# Fitting a minibinder to a META domain-containing protein

Nonpolar side chains lie among charged ones on the strands and loops of this bacterial META domain-containing protein. A binder must cover the oily patches without stranding charges away from water. All structures and outcomes here come from computation and remain untested by experiment.

Target sequence: MKKSLILLSVLAFFGCANTNNVEVAKEVKKLENKEYKISKIIVKDTNKEYSNSSNWSLIIEDNKLGMFVGCNRIFSAIKQENNNIYYENPASTKMMCPNQVMEVENAVASSLTSMQIIENGLENDKVKIIFE

Starting 93-residue minibinder: MSDEELDKKLEKYLKKAKNGEEVAKGLKKMYPATPFGYVLDNYLDKGKEKSLDEIIEDYKEVLDNILDSDKESKRHAKRLIKFLEKKREELNQ

Backbone model:
């Protein structure tokens, strides 16, 4: 009858104790190798919100990022660490487009140092990029 | 931008360049015709003089960072690099 404490060991160790590895894995946010469609960009300096009107996208291919927010193609090497994306040597095409498009693109381009990976997008002190 | 338009701008702005500094100045004048605007701006804004060899290596690094799926940007970068390599050969003779 004293061996009936099997209930204690089963309940204590089996169901809930192993979530730590899963929670650690889920807490490390990384963007996947795919195309993310961008729905909105908030420019924090002006507090203006811009909605996607021209097939805005962000593409991840391993350590490379490509982005289109209406005018120029933006590309960079990246590292994804500690829930952040770090941009290394970003570059873009240099076309001129209407002022509203250039305002969004310039805000994004000037922020290509790092961004925090958030639940549905990317964010730093300059911009918030919201995925569809 | 077409390959022909890129070639015309490269010839127009870089034909008479005699060193890396003049190449960098010519590339800056090609804005917005080059896919490397932000890399080029950082080079010129820092005030550092770069040799033509260093400029070529910078653009090769940018080429390596272009998405494999972005064939148009890769083609433009390769064409720019080939022009600069040809220019380097001309200046070394």
């Amino acid at each position: 009858m004293k061996k009936s404490l099997i209930l204690l060991s089963v309940l204590a160790f089996f169901g809930c104790a192993n979530t730590n590895n899963v929670e650690v894995a889920k807490e490390v946010k990384k963007l996947e190798n795919k195309e993310y469609k961008i729905s909105k960009i908030i420019v924090k300096d002006t507090n203006k919100e811009y909605s996607n009107s021209s097939n805005w996208s962000l593409i991840i291919e391993d350590n490379k990022l490509g982005m289109f927010v209406g005018c120029n193609r933006i590309f960079s090497a990246i590292k994804q660490e500690n829930n952040n994306i770090y941009y290394e040597n970003p570059a873009s095409t240099k076309m001129m487009c209407p002022n509203q498009v250039m305002e969004v693109e310039n805000a994004v381009a000037s922020s290509l140092t790092s961004m925090q990976i958030i639940e549905n997008g990317l964010e730093n002190d300059k911009v918030k990029i919201i995925f569809e | 931008m077409s390959d022909e338009e890129l070639d015309k701008k490269l010839e127009k702005y870089l034909k008479k360049a005699k060193n890396g500094e003049e190449v960098a100045k010519g590339l800056k004048k090609m804005y917005p015709a080059t896919p490397f605007g932000y890399v080029l701006d950082n080079y010129l804004d820092k005030g550092k003089e770069k040799s033509l060899d260093e400029i070529i290596e910078d653009y090769k690094e940018v080429l390596d960072n272009i998405l494999d799926s972005d064939k148009e940007s890769k083609r433009h970068a390769k064409r720019l690099i080939k022009f600069l390599e040809k220019k380097r050969e001309e200046l070394n003779q």

Replacements are always in the binder. Each design is compared with the baseline, the best design so far, which is initially the starting sequence.

## Design 1

Would D41→E, D64→H and E72→F tighten or loosen the grip on the target? Loosen it, the model predicts.

In the baseline, strand residue D41 forms a salt bridge with target K94, helical D64 hydrogen-bonds through backbone to target K64, and E72 has no lasting partner. The variant finds no reliable placement, leaving the cause open.

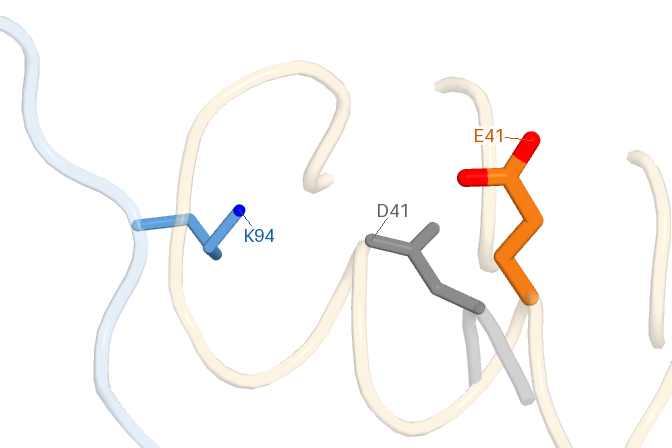
D41→E near target K94, with the old side chain gray, the new one orange and target residues blue. Here and below, any dashes link polar atoms that lie close in one sampled model; the text goes by what most predictions agree on, which may be fewer bonds.

## Design 2

Do P35→L and S69→H favour or disfavour binding? They are predicted to disfavour it.

Both sit in loops, where P35 grazes target S92 and S69 hydrogen-bonds to target E61. Histidine may fit poorly in place of the small hydroxyl, but no dependable complex emerges to check this.

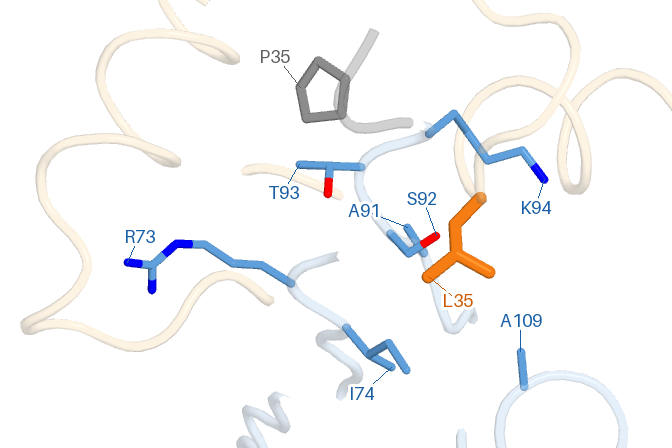
P35→L near target A91, S92 and T93.

## Design 3

Hypothetically, would F36→L, Y38→N and E61→T make binding worse or better? Neither, by prediction.

Loop position 36 still only brushes the target around S92, and position 38 stays unengaged. Helical position 61 trades its hydrogen bond to target N89 for a faint touch, suggesting that bond is dispensable.

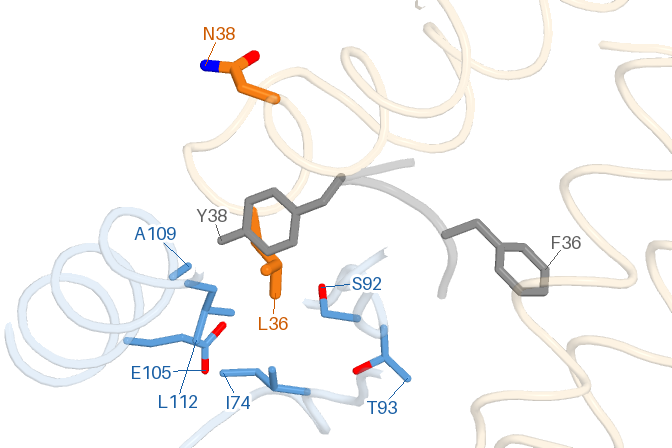
F36→L and Y38→N with target I74, S92 and A109.

## Design 4

What is the expected binding outcome of P32→V, I66→K and S73→T? Likely impaired relative to the baseline.

Helical P32 and S73 make only glancing contacts, whereas loop residue I66 rests on target F75 and hydrogen-bonds through backbone to target K64. Putting a charge against that ring could be costly, though the variant's position is uncertain.

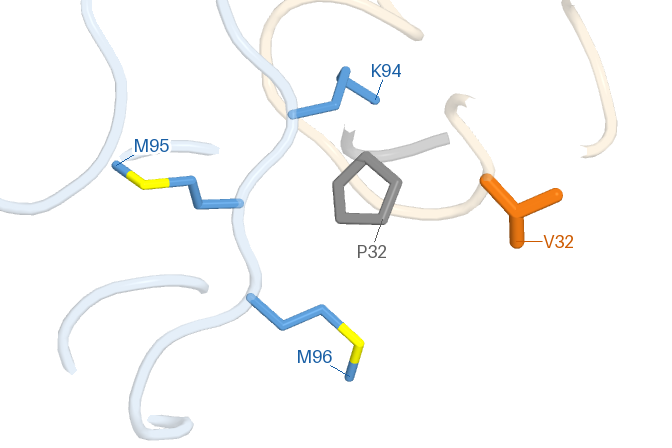
P32→V near target K94, M95 and M96.

## Design 5

Are D64→E and S69→P expected to increase affinity? No; a decrease is expected.

The original residues bond to target K64 and E61, respectively. Proline has neither a hydroxyl nor a backbone NH to donate, which may explain why the binder no longer docks convincingly.

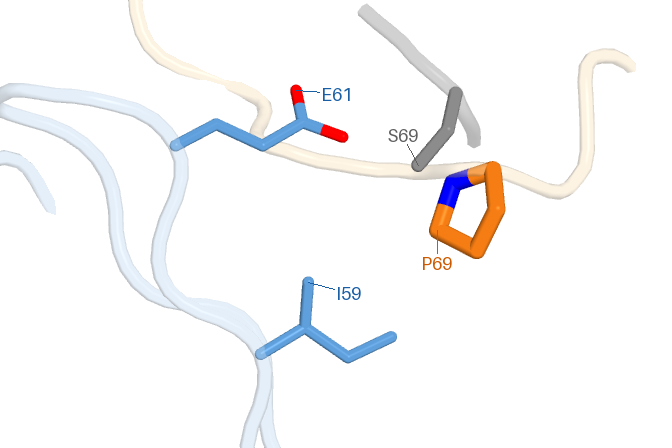
S69→P near target I59 and E61.

## Design 6

Would P35→F tighten or loosen the grip? Neither, likely, according to the model.

Where proline skims target S92, phenylalanine lies against target R73 and T93. The added contact brings no evident benefit, so the baseline keeps proline.

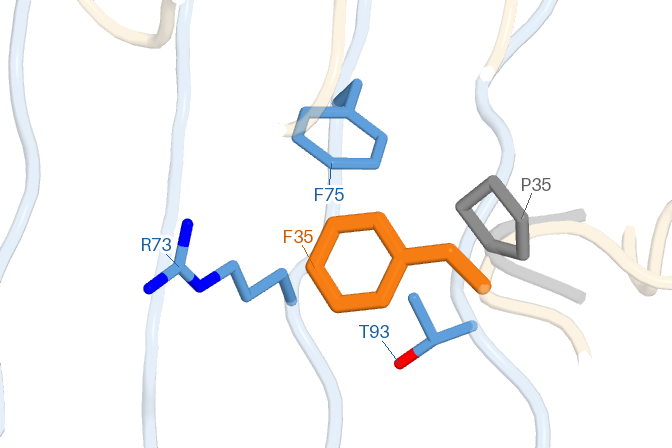
P35→F with target R73, F75 and T93.

## Design 7

Do P35→V, I66→F and L67→F favour or disfavour binding? They disfavour it in the prediction.

Baseline L67 nestles among target I59, E61, K64, L65 and G66, while neighbouring I66 covers target F75. The variant has no trustworthy pose. Aromatic rings may be the wrong shape here, although position 35 changes too.

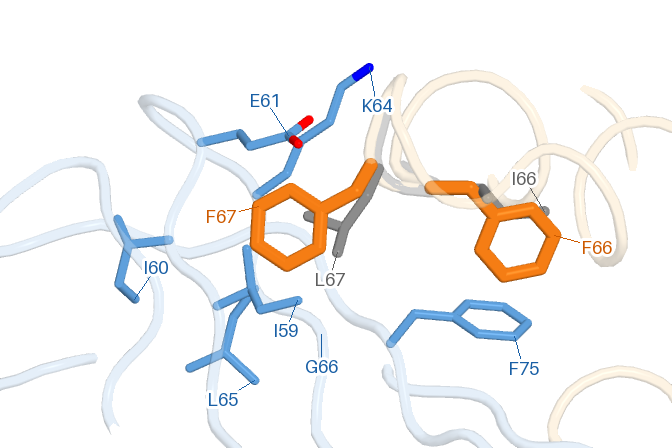
L67→F and I66→F near target I59, K64 and F75.

## Design 8

Would D41→Q, D64→G and D68→N make binding worse or better? Worse, as modelled.

Binder D41 and loop residue D68 form salt bridges with target K94 and K64, respectively. Neutral amides cannot preserve these, and glycine may destabilize the helix at 64. Any of these could account for the unresolved placement.

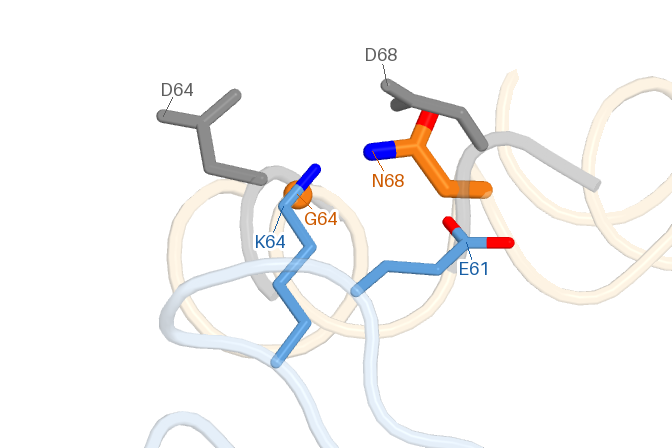
D68→N and D64→G near target E61 and K64.

## Design 9

What binding outcome is expected from P32→D, D68→R and K74→Q? Likely comparable to the baseline.

The binder shifts, and position 32 loses its light touch on target K94 and M96. R68 keeps the backbone hydrogen bond to target E61 and swaps its salt bridge from target K64 to D62. Q74 removes a positive charge near target K64. Gains and losses may cancel.

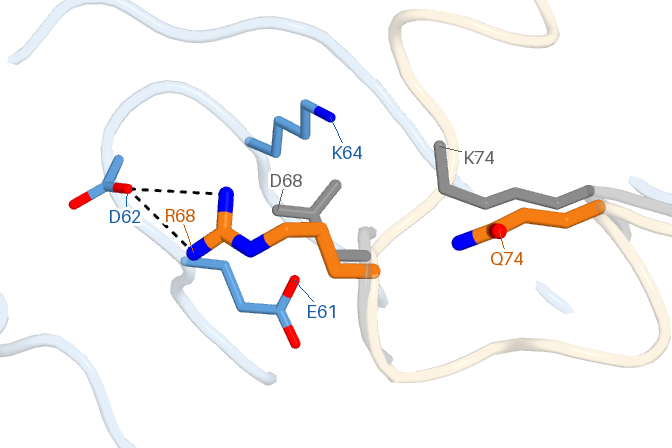
D68→R and K74→Q with target E61, D62 and K64.

## Design 10

Are A33→L, E61→A and D70→L expected to increase affinity? No; the prediction is a decrease.

In the baseline, helical A33 has no steady partner, E61 bonds to target N89, and loop residue D70 grazes target R73. The variant lacks a credible pose, and these modest contacts do not explain why.

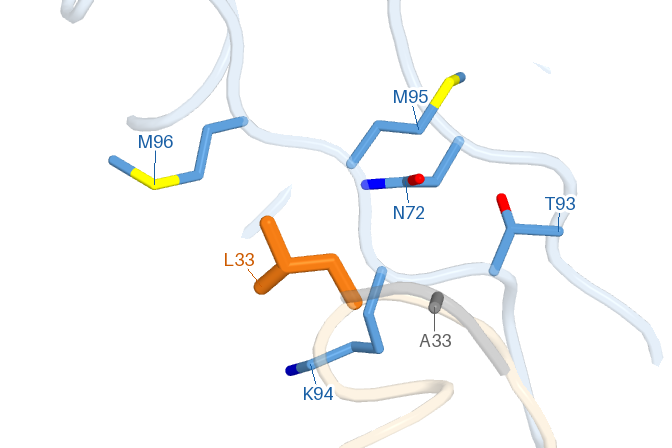
A33→L near target K94, M95 and M96.

## Design 11

Would P35→R, Y38→A and L67→E tighten or loosen the grip? Loosen it, in the computed comparison.

P35 and Y38 make little or no contact, but L67 is closely surrounded. Glutamate there would face nonpolar target I59 and acidic target E61, a plausible reason why no firm placement appears.

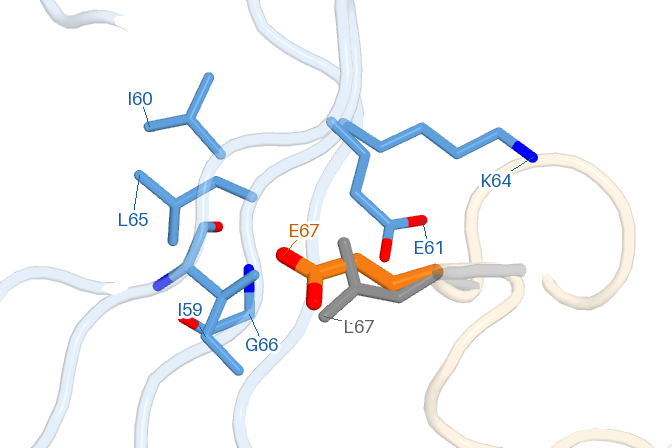
L67→E near target I59, E61 and K64.

## Design 12

Does S73→L favour or disfavour binding? It is predicted to favour it greatly.

Serine, in the binder's fourth helix, hardly reaches target R73 and F75. Leucine presses against target F75 and T93, probably burying nonpolar surface that serine leaves open. The binder shifts, S69 gains a backbone hydrogen bond to target E61, and D70 settles against target R73. This becomes the baseline.

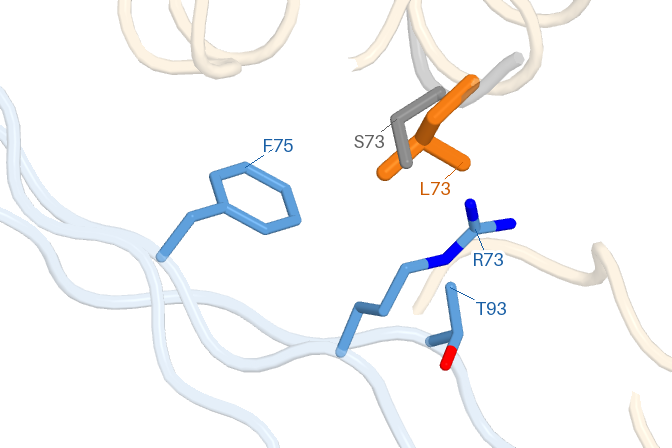
S73→L with target R73, F75 and T93.

## Design 13

Hypothetically, would L40→I, D41→E and V62→N make binding worse or better? Better, the model indicates.

Strand position 40, previously unengaged, now meets target F75, which helical position 62 continues to touch. E41 keeps the salt bridge to target K94 and packs against it.

Backbone hydrogen bonds also form from binder V39, E41 and Y43 to target K94, S92 and P90, respectively. This resembles the pairing of neighbouring sheet strands and may underlie the gain. All three replacements carry forward, with none individually credited.

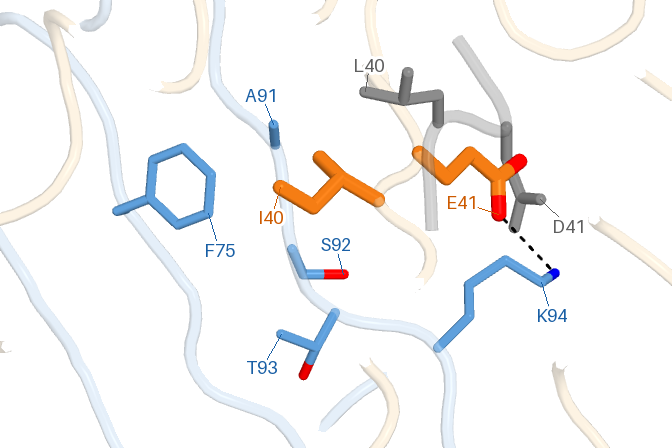
D41→E and L40→I with target F75, S92 and K94.

## Design 14

What is the expected binding outcome of F36→K and K46→A? Likely improved relative to the baseline.

F36 only brushes target R73 and M95, and neither new loop residue holds a steady contact. The contacts leave the gain unexplained, but both replacements enter the baseline.

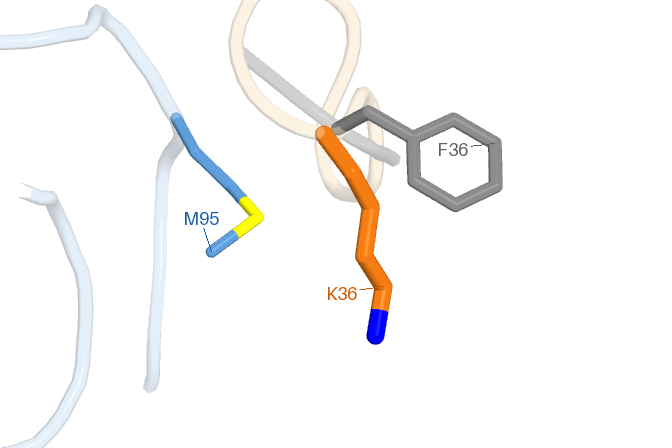
F36→K near target M95.

## Design 15

Is G37→R expected to increase affinity? No; a decrease is expected.

The loop glycine lightly touches target R73 and T93. Arginine hydrogen-bonds to target N72 and the backbone of M95, and lies along target K94 and M95. Perhaps the loop needs glycine's flexibility more than it needs these contacts.

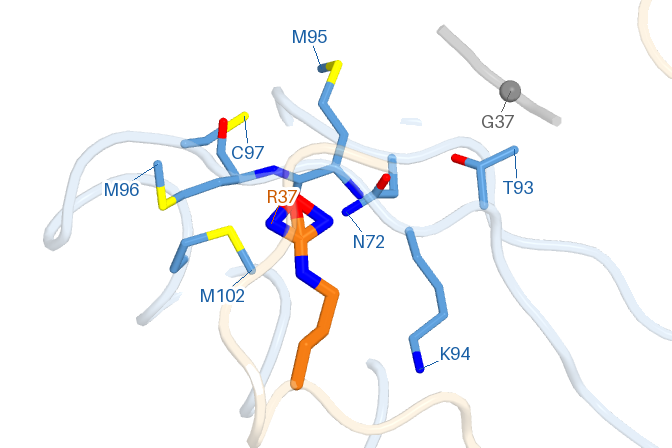
G37→R with target N72, K94 and M95.

## Design 16

Would A24→Q, Y43→I and E61→Q tighten or loosen the grip? Tighten it, by prediction.

Helical position 24 stays off the interface. Loop residue I43 retains the backbone bond to target P90 and the packing on target P90, A91, S92 and A109, but loses tyrosine's contact with target L112 and hydrogen bond to S92. Q61 still touches target N89, though neither it nor binder N42 bonds there now.

These losses do not explain the improvement. All three replacements join the baseline.

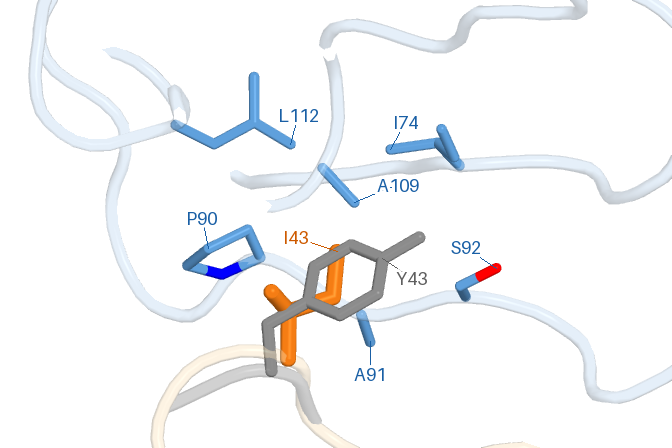
Y43→I with target P90, A91, S92 and A109.

## Design 17

Do D64→F, I66→R and L67→K favour or disfavour binding? They are predicted to disfavour it strongly.

This stretch normally clasps target K64 through backbone bonds and covers target F75 and I59. Positive charges in place of its hydrophobic pair probably suit neither the nonpolar surface nor the nearby lysine. No convincing complex forms in the model.

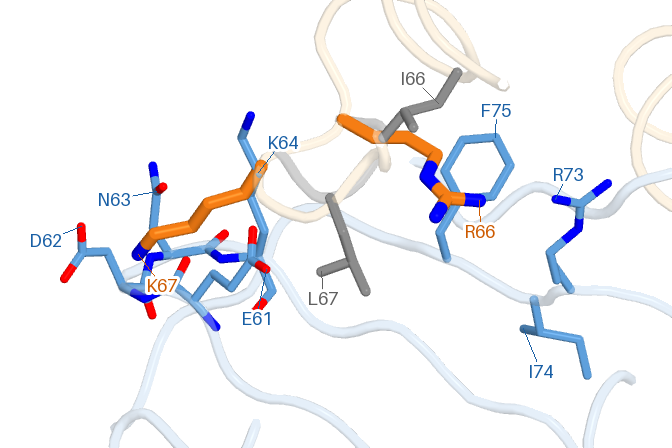
L67→K and I66→R near target K64, R73 and F75.

## Design 18

Would V39→D and D64→R make binding worse or better? Worse, as computed.

The binder shifts, yet positions 39 and 64 keep their backbone bonds to target K94 and K64, respectively. Aspartate may suit strand-like pairing less than valine does, but the contacts reveal no cause.

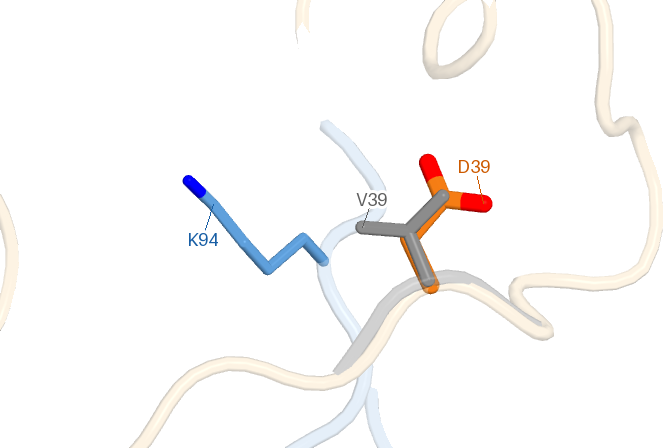
V39→D with target K94.

## Design 19

What binding outcome is expected from K36→Q and Q61→H? Likely comparable to the baseline.

K36, by now hydrogen-bonded through backbone to target R73, gives way to a glutamine that skims target R73 and M95. H61 loses contact with target N89. Neither interaction seems essential, and the baseline stands.

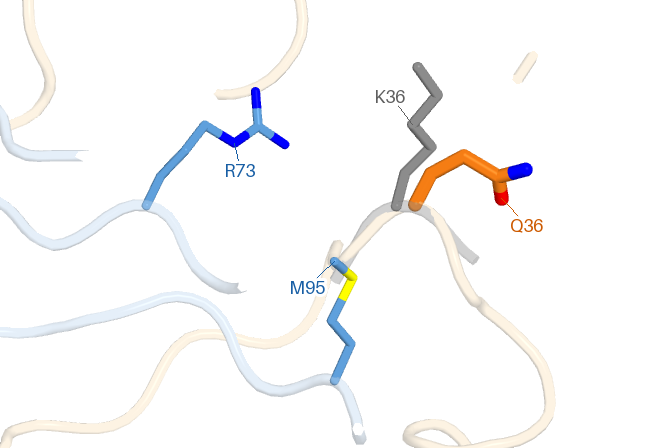
K36→Q with target R73 and M95.

## What the target wants

Design 16 is the best overall, with a confidently modelled interface and far better predicted binding than the start. It carries A24→Q, F36→K, L40→I, D41→E, Y43→I, K46→A, E61→Q, V62→N and S73→L.

Final sequence: MSDEELDKKLEKYLKKAKNGEEVQKGLKKMYPATPKGYVIENILDAGKEKSLDEIIEDYKQNLDNILDSDKELKRHAKRLIKFLEKKREELNQ

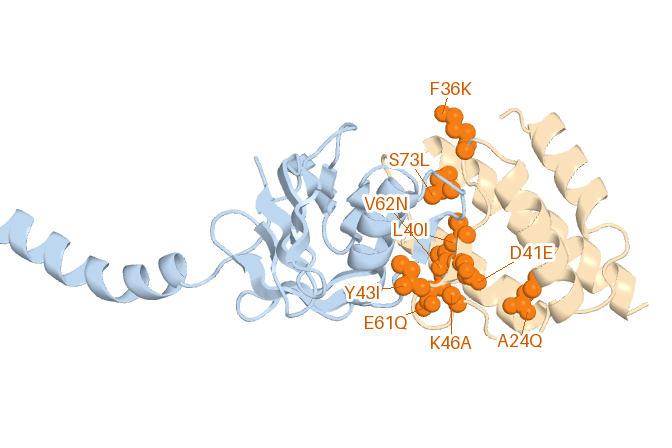
The final complex, with the target pale blue, the binder pale orange and replaced side chains as orange spheres.

The predictions favour aliphatic side chains around target F75, above all binder L73, alongside I40 and I66. They also favour backbone pairing of binder positions 39, 41 and 43 with target P90–K94, with an acid at 41 facing target K94 and a hydrophobic residue at 43. Near target I59, E61 and K64, they favour keeping binder L67, the small hydroxyl of S69, and D64. Binder positions 36 and 61 appear more tolerant.

The models argue against arginine at binder position 37 and against charged or aromatic residues at 66 and 67. Only the first is tested alone, so the cautions about 64, 66, 67 and 69 remain inferences from combined replacements.